Biochemist: The target is bacterial riboflavin synthase, in a sequence that may be only one domain of it.
Target sequence: MQGHVDGVGEVVRVEREGDHVLLDVRLPRVVRDVTVLHGSIAMGGVSLTVNAMPEPDVAQVALIPYTWEVTNLRDLTPGDGVNLEGDMLGKFVVEYLERTGRGGPRPGE
Starting binder sequence: SNLDEEEIIELKERIKGVKKAIEKEKKQKEEYLAFAKSIGDIEKYYEAKSYKEYNISLLKEILPDLEEELNQ

Co-folded model of the target and the binder:
Amino acid sequence: MQGHVDGVGEVVRVEREGDHVLLDVRLPRVVRDVTVLHGSIAMGGVSLTVNAMPEPDVAQVALIPYTWEVTNLRDLTPGDGVNLEGDMLGKFVVEYLERTGRGGPRPGE
Amino acid sequence: SNLDEEEIIELKERIKGVKKAIEKEKKQKEEYLAFAKSIGDIEKYYEAKSYKEYNISLLKEILPDLEEELNQ
């Protein structure tokens, strides 16, 4: 997959919730504009699902124990920067529509 | 057919990218739905399932159109 970094986010909260870790990251505009609830976001090269958006520019992901322990995400604390890549699905769909001139479905509202 | 060599290479790379996106979305769906189920959040489970299944279907609709372009 594309290893392209779209921007750097700021970790604002790390909380253990039972067997999962909740990670809240503040998003730069270019990433925020393509980030939606239940959509995808890559953080530190790990593709994750947006679990919640506590603020319009903050995305929360839920990290299962395996992902937390085997990635560099486990070292993150509030104030740290994390490389972000926005949802690639929207990019593929928009590019396809522009090339073909077809109306197409949109990811989420 | 009507595509030059550069266009064929670009189209093949795009097809490869869409295929990878489908597999990535399927894996993400499986993992996130397991999370939502593990916390007993039925609404979160349902909403995420619908969204991710729709995304997968969109990507699957793009793929045959791209492959048809390659054959023209």
Nothing here was measured at the bench: the structures and the effects on binding all come from a model's predictions.

Biochemist: Take A48T+Y51H first, both on the binder's second helix. A48 rests against the target's H38. Y51 touches the target's H38, G39 and G108, and its side chain hydrogen-bonds to the backbone of G108. What happens to the starting design?

Structural biologist: Predicted affinity falls, so the starting design stays the best design so far. T48 gains a hydrogen bond to the target's H38, but H51 keeps only the contact with H38 and loses both glycines. Histidine is smaller than tyrosine, so it probably covers less of the target. The two replacements came together, so the fall can't be assigned to either.

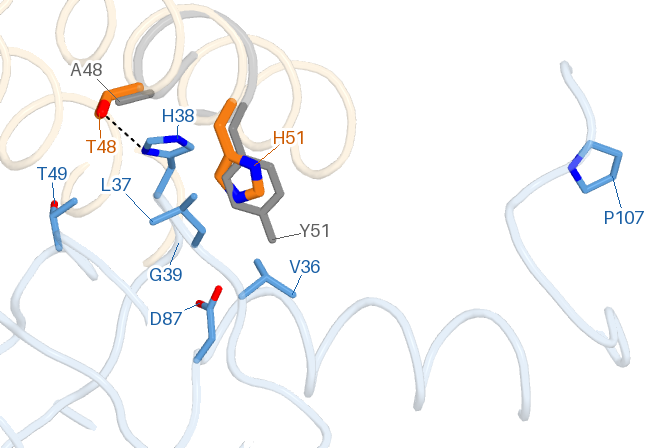
Close-up of A48T+Y51H near the target's H38, G39 and T49, with the old side chains gray, the new ones orange and the target's residues blue. Dashes in these pictures mark polar contacts in a single prediction; some don't hold up in repeat predictions, and the text doesn't count them.

Biochemist: Next is R14M, on the first helix. R14 forms a salt bridge with the target's E95, but it also sits close to the target's R99, which carries the same charge. Does an uncharged side chain do as well?

Structural biologist: Predicted affinity hardly moves, and R14 stays. M14 touches the target's E95 and Y96. Losing the attraction to E95 may be offset by losing the repulsion from R99, which would fit a result this flat.

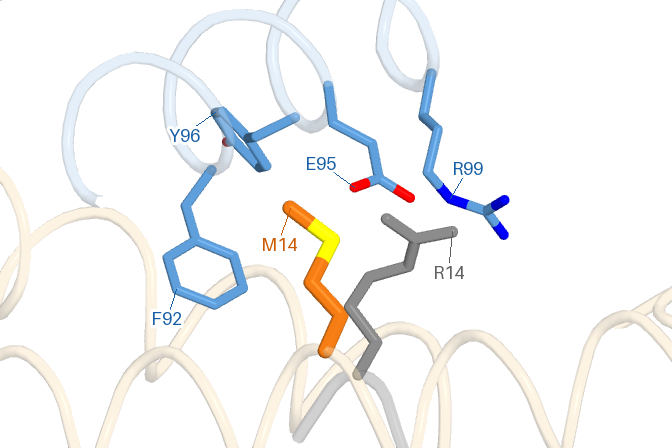
Close-up of R14M beside the target's E95, Y96 and R99.

Biochemist: I8K is also on the first helix, where I8 has no steady contact with the target. Does a positive charge there matter?

Structural biologist: Not noticeably: predicted affinity is about the same, and I8 is kept. K8 finds no steady contact either. A position this far out of the interface probably has little direct say in binding.

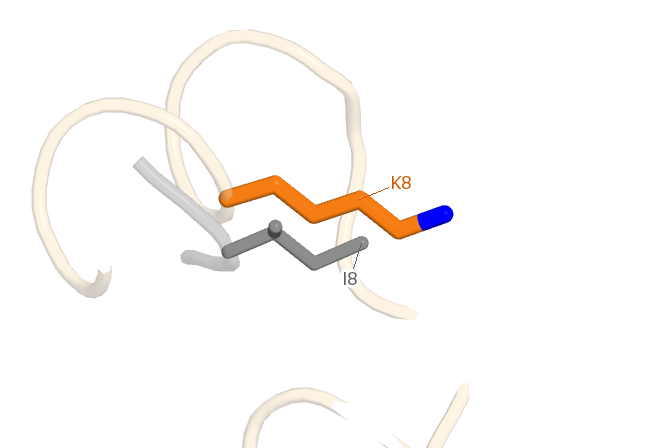
Close-up of I8K, where no target residue is close enough to be drawn.

Biochemist: Now two small residues on the first helix become large ones, in G17Y+A21W. G17 only grazes the target's F92, while A21 sits against that same F92. Does more bulk mean better binding?

Structural biologist: Here predicted affinity decreases, and both small residues stay. W21 reaches the target's M88, L89 and F92, and Y17 touches M1, so contact is gained at both positions. Elsewhere, the binder's E47 loses its hydrogen bond to the target's H38. Two bulky side chains may fit poorly where small ones sat, though the pair doesn't show which one costs more.

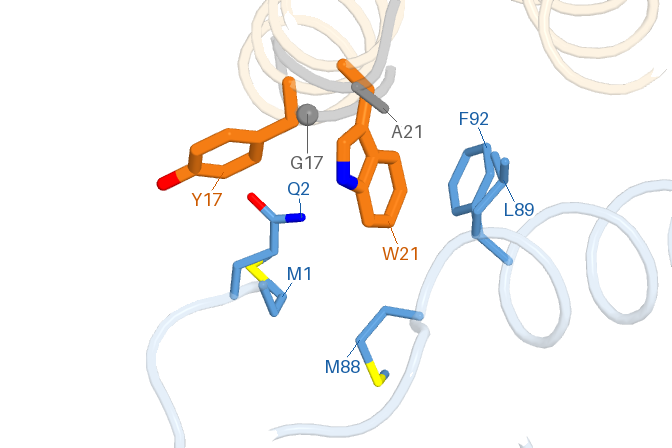
Close-up of G17Y+A21W around the target's M1, M88, L89 and F92.

Biochemist: Y32A comes alone. Y32, on the first helix, lies against the target's T49 and N51 and hydrogen-bonds to N51. How much does that side chain contribute?

Structural biologist: Enough that predicted affinity falls without it, so Y32 remains. A32 still touches T49 but no longer reaches N51. The binder's F35 shifts to touch the target's L22 and N51, which doesn't make up the difference. Alanine is probably too small to fill the space the ring occupied.

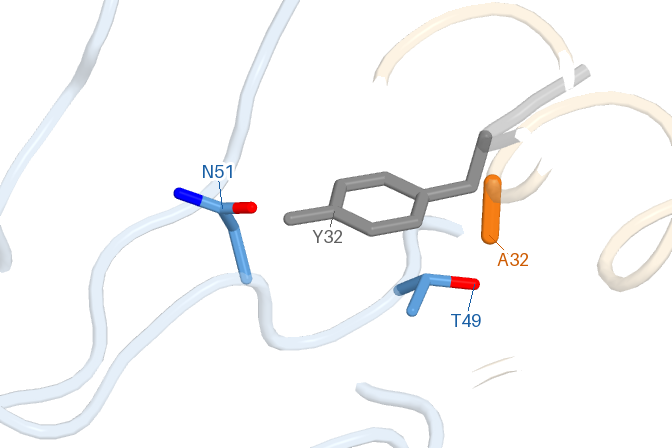
Close-up of Y32A beside the target's T49 and N51.

Biochemist: Back to the second helix for A48P. A48 is the small residue against the target's H38. What does proline do there?

Structural biologist: Predicted affinity drops sharply, and A48 stays. The model can't place this variant reliably on the target, so there are no new contacts to interpret. Proline is a poor fit in the middle of a helix, and it probably disturbs the binder itself.

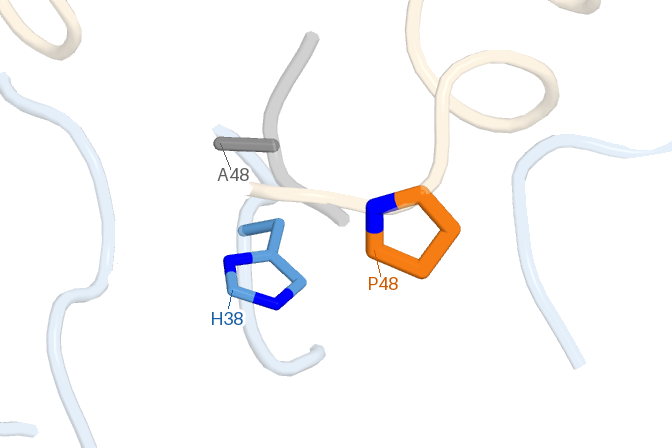
Close-up of A48P near the target's H38, with the variant laid onto the earlier design's pose.

Biochemist: F35Y+N55A changes one residue on each helix. F35 sits against the target's H20 and A62, and N55 against the target's L89. Which way does the prediction go?

Structural biologist: Predicted affinity rises, and both replacements are carried forward into a new best design so far. Y35 keeps the same two neighbors, H20 and A62, while A55 only grazes L89. These contacts don't explain the gain, and the pair leaves open which replacement brings it.

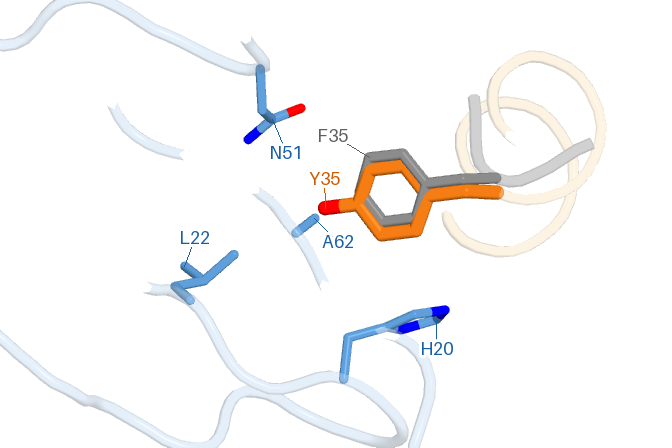
Close-up of F35Y among the target's H20, L22, N51 and A62.

Biochemist: L58F is on the second helix of that improved design. L58 makes only slight contact with the target's L89. Does a larger, aromatic side chain help?

Structural biologist: It makes little difference, as predicted affinity stays about level, and L58 is kept. F58 touches the target's L89, V93 and P105, clearly more than L58 did. The added contact seems to bring no net benefit, and the contacts don't say why.

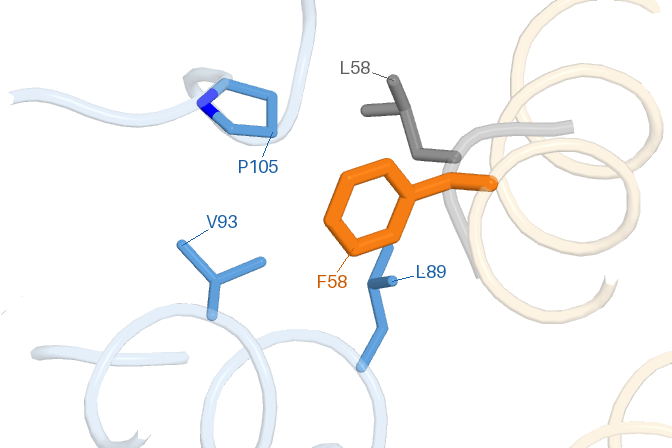
Close-up of L58F beside the target's L89, V93 and P105.

Biochemist: Then Q28K+L58A. On the first helix, Q28 hydrogen-bonds to the target's S47 and T49 and lies against L48. L58 is the leucine that grazes the target's L89. What do a charge at one position and a smaller side chain at the other do?

Structural biologist: Predicted affinity decreases, so Q28 and L58 both stay. K28 hydrogen-bonds to the target's S40 and S47 and touches S47 and L48, so it is still well engaged. A58 has no steady contact with the target. Losing greasy surface at 58 may contribute, but the lysine could be at fault too.

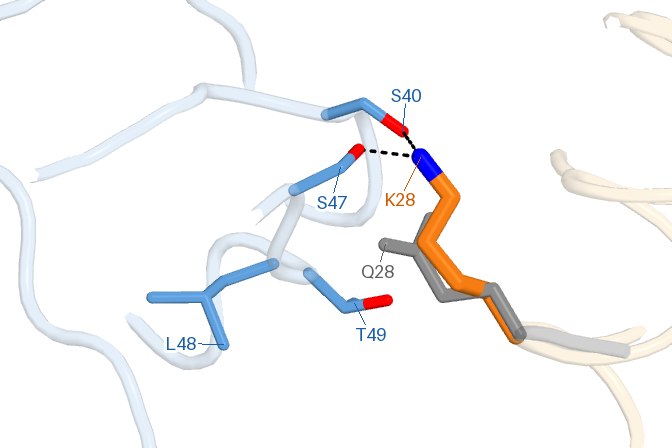
Close-up of Q28K near the target's S40, S47, L48 and T49.

Biochemist: L58A appears again, this time as E47Y+L58A. E47, on the second helix, rests against the target's H38. Can a tyrosine take its place?

Structural biologist: Not in this pairing: predicted affinity falls a long way, and the best design so far is unchanged. The model finds no trustworthy pose, so nothing can be read from contacts. Tyrosine is bulkier than glutamate and has no negative charge, and either difference might matter beside H38. L58A clouds the reading.

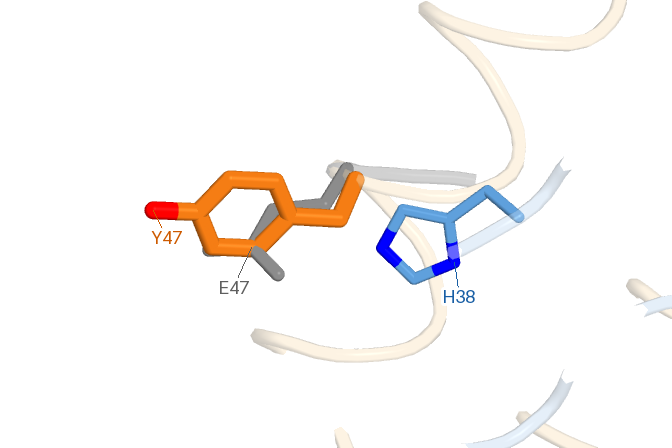
Close-up of E47Y near the target's H38, with the variant laid onto the earlier design's pose.

Biochemist: E25Q+K52S removes a charge from each helix. E25 hydrogen-bonds to the target's S40 but sits near the target's D87, another negative charge. K52's side chain hydrogen-bonds to the backbone of the target's H38 and to S40 and T49, and it also lies against T49. Can the interface spare them?

Structural biologist: The prediction says no. Predicted affinity drops steeply, and E25 and K52 both remain. Again there is no dependable pose, hence no new contacts to describe. Serine is much shorter than lysine and uncharged, so it probably can't replace K52's several contacts. How much E25Q adds to the loss is unknown.

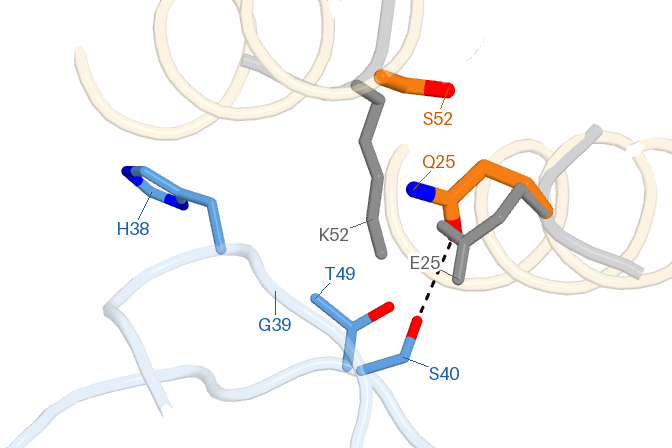
Close-up of E25Q+K52S near the target's H38, G39, S40 and T49.

Biochemist: L66V is a mild replacement near the end of the second helix. In the best design so far, L66 has no steady contact with the target. Is it neutral?

Structural biologist: No, predicted affinity falls, and L66 stays. V66 actually gains a contact with the target's Y96. Elsewhere, A21 loses F92 and K52 loses its hydrogen bond to the backbone of H38, while residues near the start of the binder pick up contacts with R99 and Y96. With gains and losses this scattered, the contacts give no clear reason.

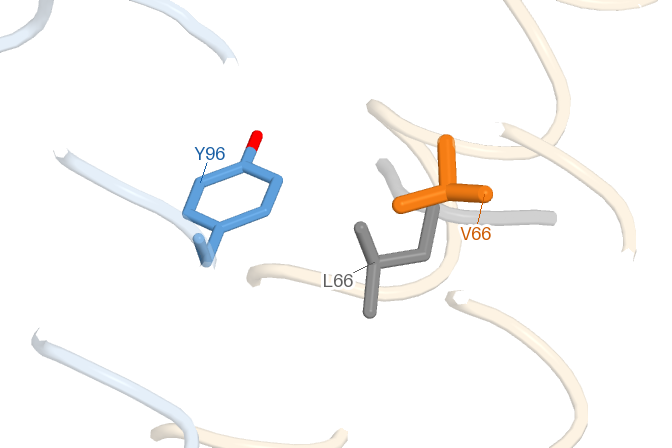
Close-up of L66V beside the target's Y96, with the old binder laid onto the new pose.

Biochemist: Position 28 returns, alone this time, as Q28L. Q28 still hydrogen-bonds to the target's S47 and T49 and touches L48. Leucine can't form those hydrogen bonds. Is that a loss?

Structural biologist: Predicted affinity increases, and L28 goes into the new best design so far. L28 rests against the target's S47 and L48, and the binder's L58 now touches V93. A greasy side chain probably suits the neighboring L48 well enough to outweigh the lost hydrogen bonds. Since this replacement stands alone, the gain belongs to it.

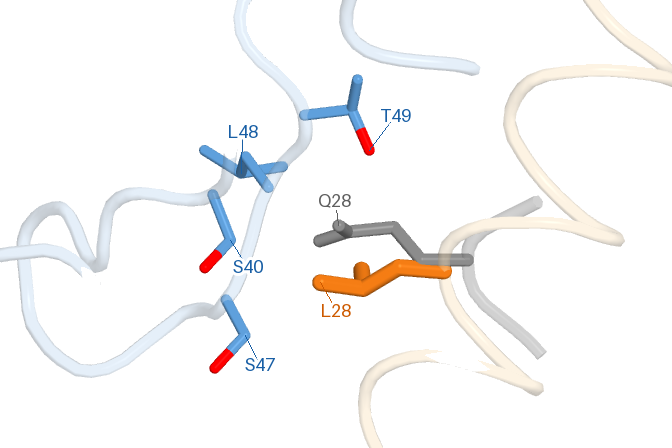
Close-up of Q28L near the target's S40, S47, L48 and T49.

Biochemist: Y32I+K44T comes next. Y32 touches the target's T49 and N51 and hydrogen-bonds to N51. K44, on the second helix, has a side chain that hydrogen-bonds to the backbone of N51. Do smaller, uncharged side chains hold on?

Structural biologist: Less well: predicted affinity falls, and Y32 and K44 are kept. I32 still touches T49 and N51 but has no hydrogen bond, and T44 barely meets the target's H38 and N51. Threonine is shorter than lysine and has no charge, so it may not replace K44's hold on N51. The loss of the ring at 32 may matter as well.

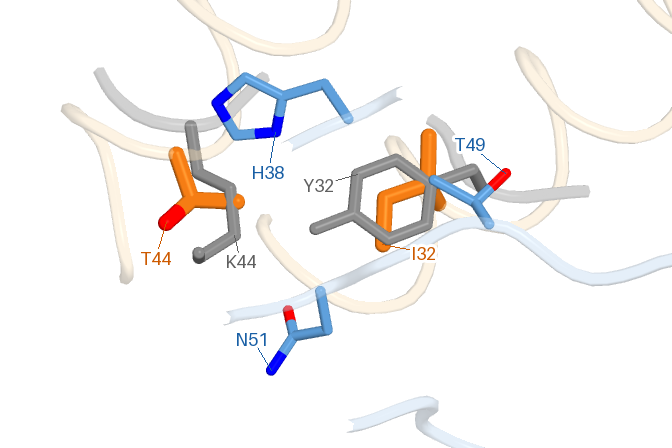
Close-up of Y32I+K44T beside the target's H38, T49 and N51.

Biochemist: K24I+S38A involves two residues on the first helix with little to do. K24 slightly touches the target's M1 and S47, and S38 slightly touches H20. What do less polar side chains change?

Structural biologist: Predicted affinity rises, and I24 and A38 both join the best design so far. I24 settles against the target's M88, while A38 has no steady contact. The binder's A21 also reaches M88, L58 touches L89 and L66 touches Y96. Isoleucine against methionine is a greasy match, which is the likelier source of the gain, though S38A was never tried alone.

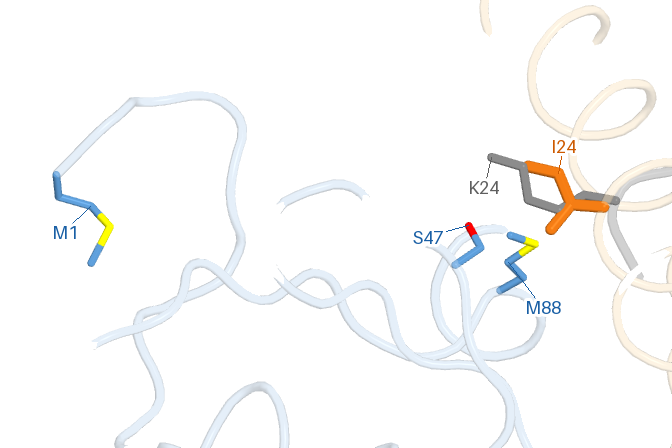
Close-up of K24I near the target's M1, S47 and M88.

Biochemist: Y32H+K37A revisits the tyrosine. Y32 has its contacts with the target's T49 and N51 and its hydrogen bond to N51, whereas K37 touches nothing on the target steadily. Will histidine do?

Structural biologist: Predicted affinity is essentially unchanged, and Y32 and K37 stay. H32 still lies against T49 and N51, without the hydrogen bond, and A37 has no steady contact. Histidine is also a flat aromatic ring, which may be why it stands in for tyrosine here.

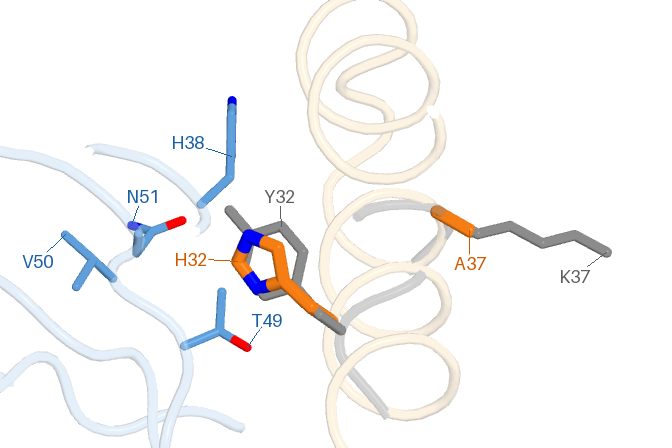
Close-up of Y32H+K37A near the target's H38, T49, V50 and N51.

Biochemist: E47L+A55L puts two leucines on the second helix. E47 rests against the target's H38, and A55 against L89. Does more greasy surface pay off here too?

Structural biologist: Quite the opposite: predicted affinity falls sharply, and E47 and A55 remain. L47 only skims H38, and L55 only skims V93. Elsewhere, A21 and I24 lose M88, and L58 loses L89. Leucine is larger than alanine and may crowd position 55, but the loss of E47's charge could be just as important.

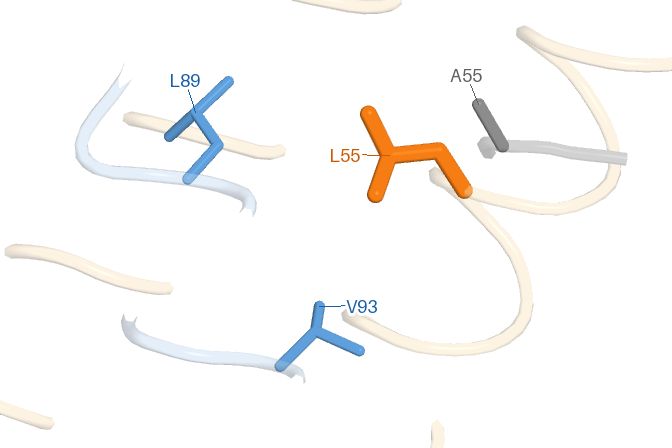
Close-up of A55L near the target's L89 and V93.

Biochemist: Now Y32H by itself, with K37 left alone. Y32 has the same contacts with the target's T49 and N51 as before. Does histidine still hold up?

Structural biologist: It does, with predicted affinity about level, so Y32 stays. H32 again touches T49 and N51 and lacks the hydrogen bond to N51. That bond is apparently not essential, as long as a ring fills the space.

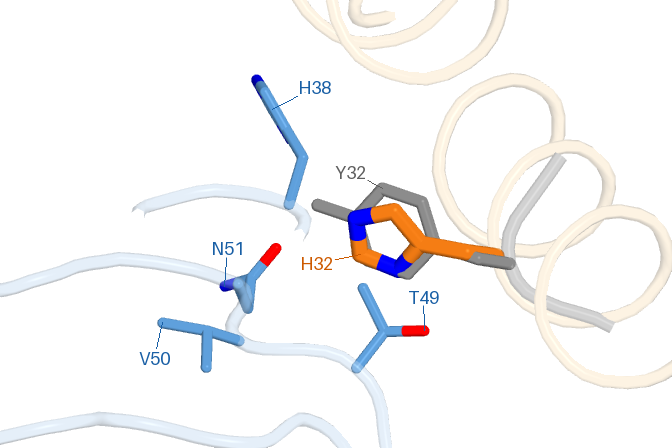
Close-up of Y32H near the target's H38, T49, V50 and N51.

Biochemist: Y35F+K44E restores the original phenylalanine and reverses a charge. Y35 sits against the target's H20 and A62. K44's side chain hydrogen-bonds to N51, both to its backbone and to its side chain. Which way does this go?

Structural biologist: Predicted affinity decreases, and the best design so far keeps Y35 and K44. F35 has the same neighbors, H20 and A62. E44 turns to H38, with contact and a hydrogen bond, and gives up N51, while E47 loses its contact with H38. Swapping a positive side chain for a negative one probably costs the hold on N51, but Y35F may share the blame.

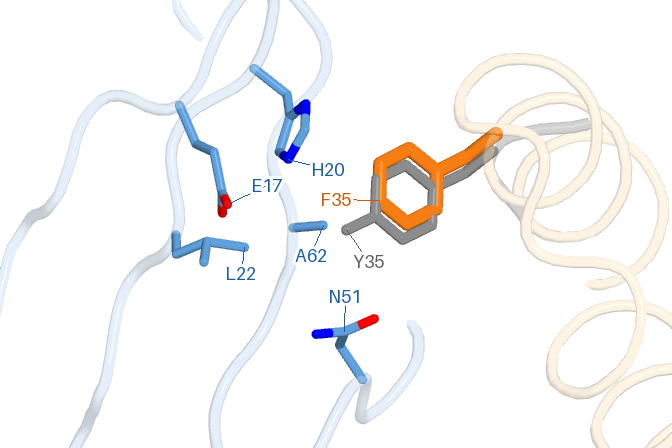
Close-up of Y35F+K44E at position 35, near the target's H20, L22, N51 and A62.

Biochemist: So which design comes out on top overall?

Structural biologist: It is the one carrying F35Y, N55A, Q28L, K24I and S38A. Its predicted affinity is far above that of the starting design, and the model is confident of its pose.
Best design sequence: SNLDEEEIIELKERIKGVKKAIEIEKKLKEEYLAYAKAIGDIEKYYEAKSYKEYAISLLKEILPDLEEELNQ

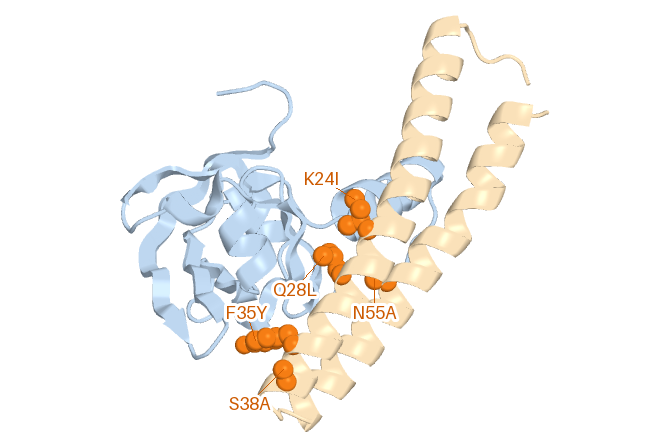
The whole complex, with the target pale blue, the binder pale orange and the side chains that differ from the starting design shown as orange spheres.

Biochemist: What does this target want from a binder, then?

Structural biologist: The predictions favor greasy side chains along the target's helix at M88, L89, F92, V93 and Y96. In the best design, V18, A21, I24, L58, L59, I62 and L66 meet it. Size still matters: A21 and A55 are small, and larger replacements there came with losses, though always in pairs. At 58, leucine and phenylalanine do about equally well, while both pairs containing alanine do worse.

Biochemist: And on the strand side?

Structural biologist: Position 28 favors leucine against the target's S47 and L48. Position 32 favors an aromatic ring against T49 and N51, with tyrosine and histidine about equal and alanine worse. K44 and K52 look valuable for their hydrogen bonds around N51, H38 and T49, though their replacements were tested only in pairs. Beside H38, E47 is best left alone on the same cautious evidence, and A48 should not become proline.

Biochemist: What about the charges at the far end?

Structural biologist: D65 forms a salt bridge with the target's R102, and E69 with R99. Negative side chains suit those arginines, but neither position was varied, so that rests on contacts alone. R14 pairs with E95, yet methionine does about as well there. Overall, the predictions favor matching greasy with greasy, keeping the lysines near N51 and H38, and avoiding added bulk where the helices sit close to the target.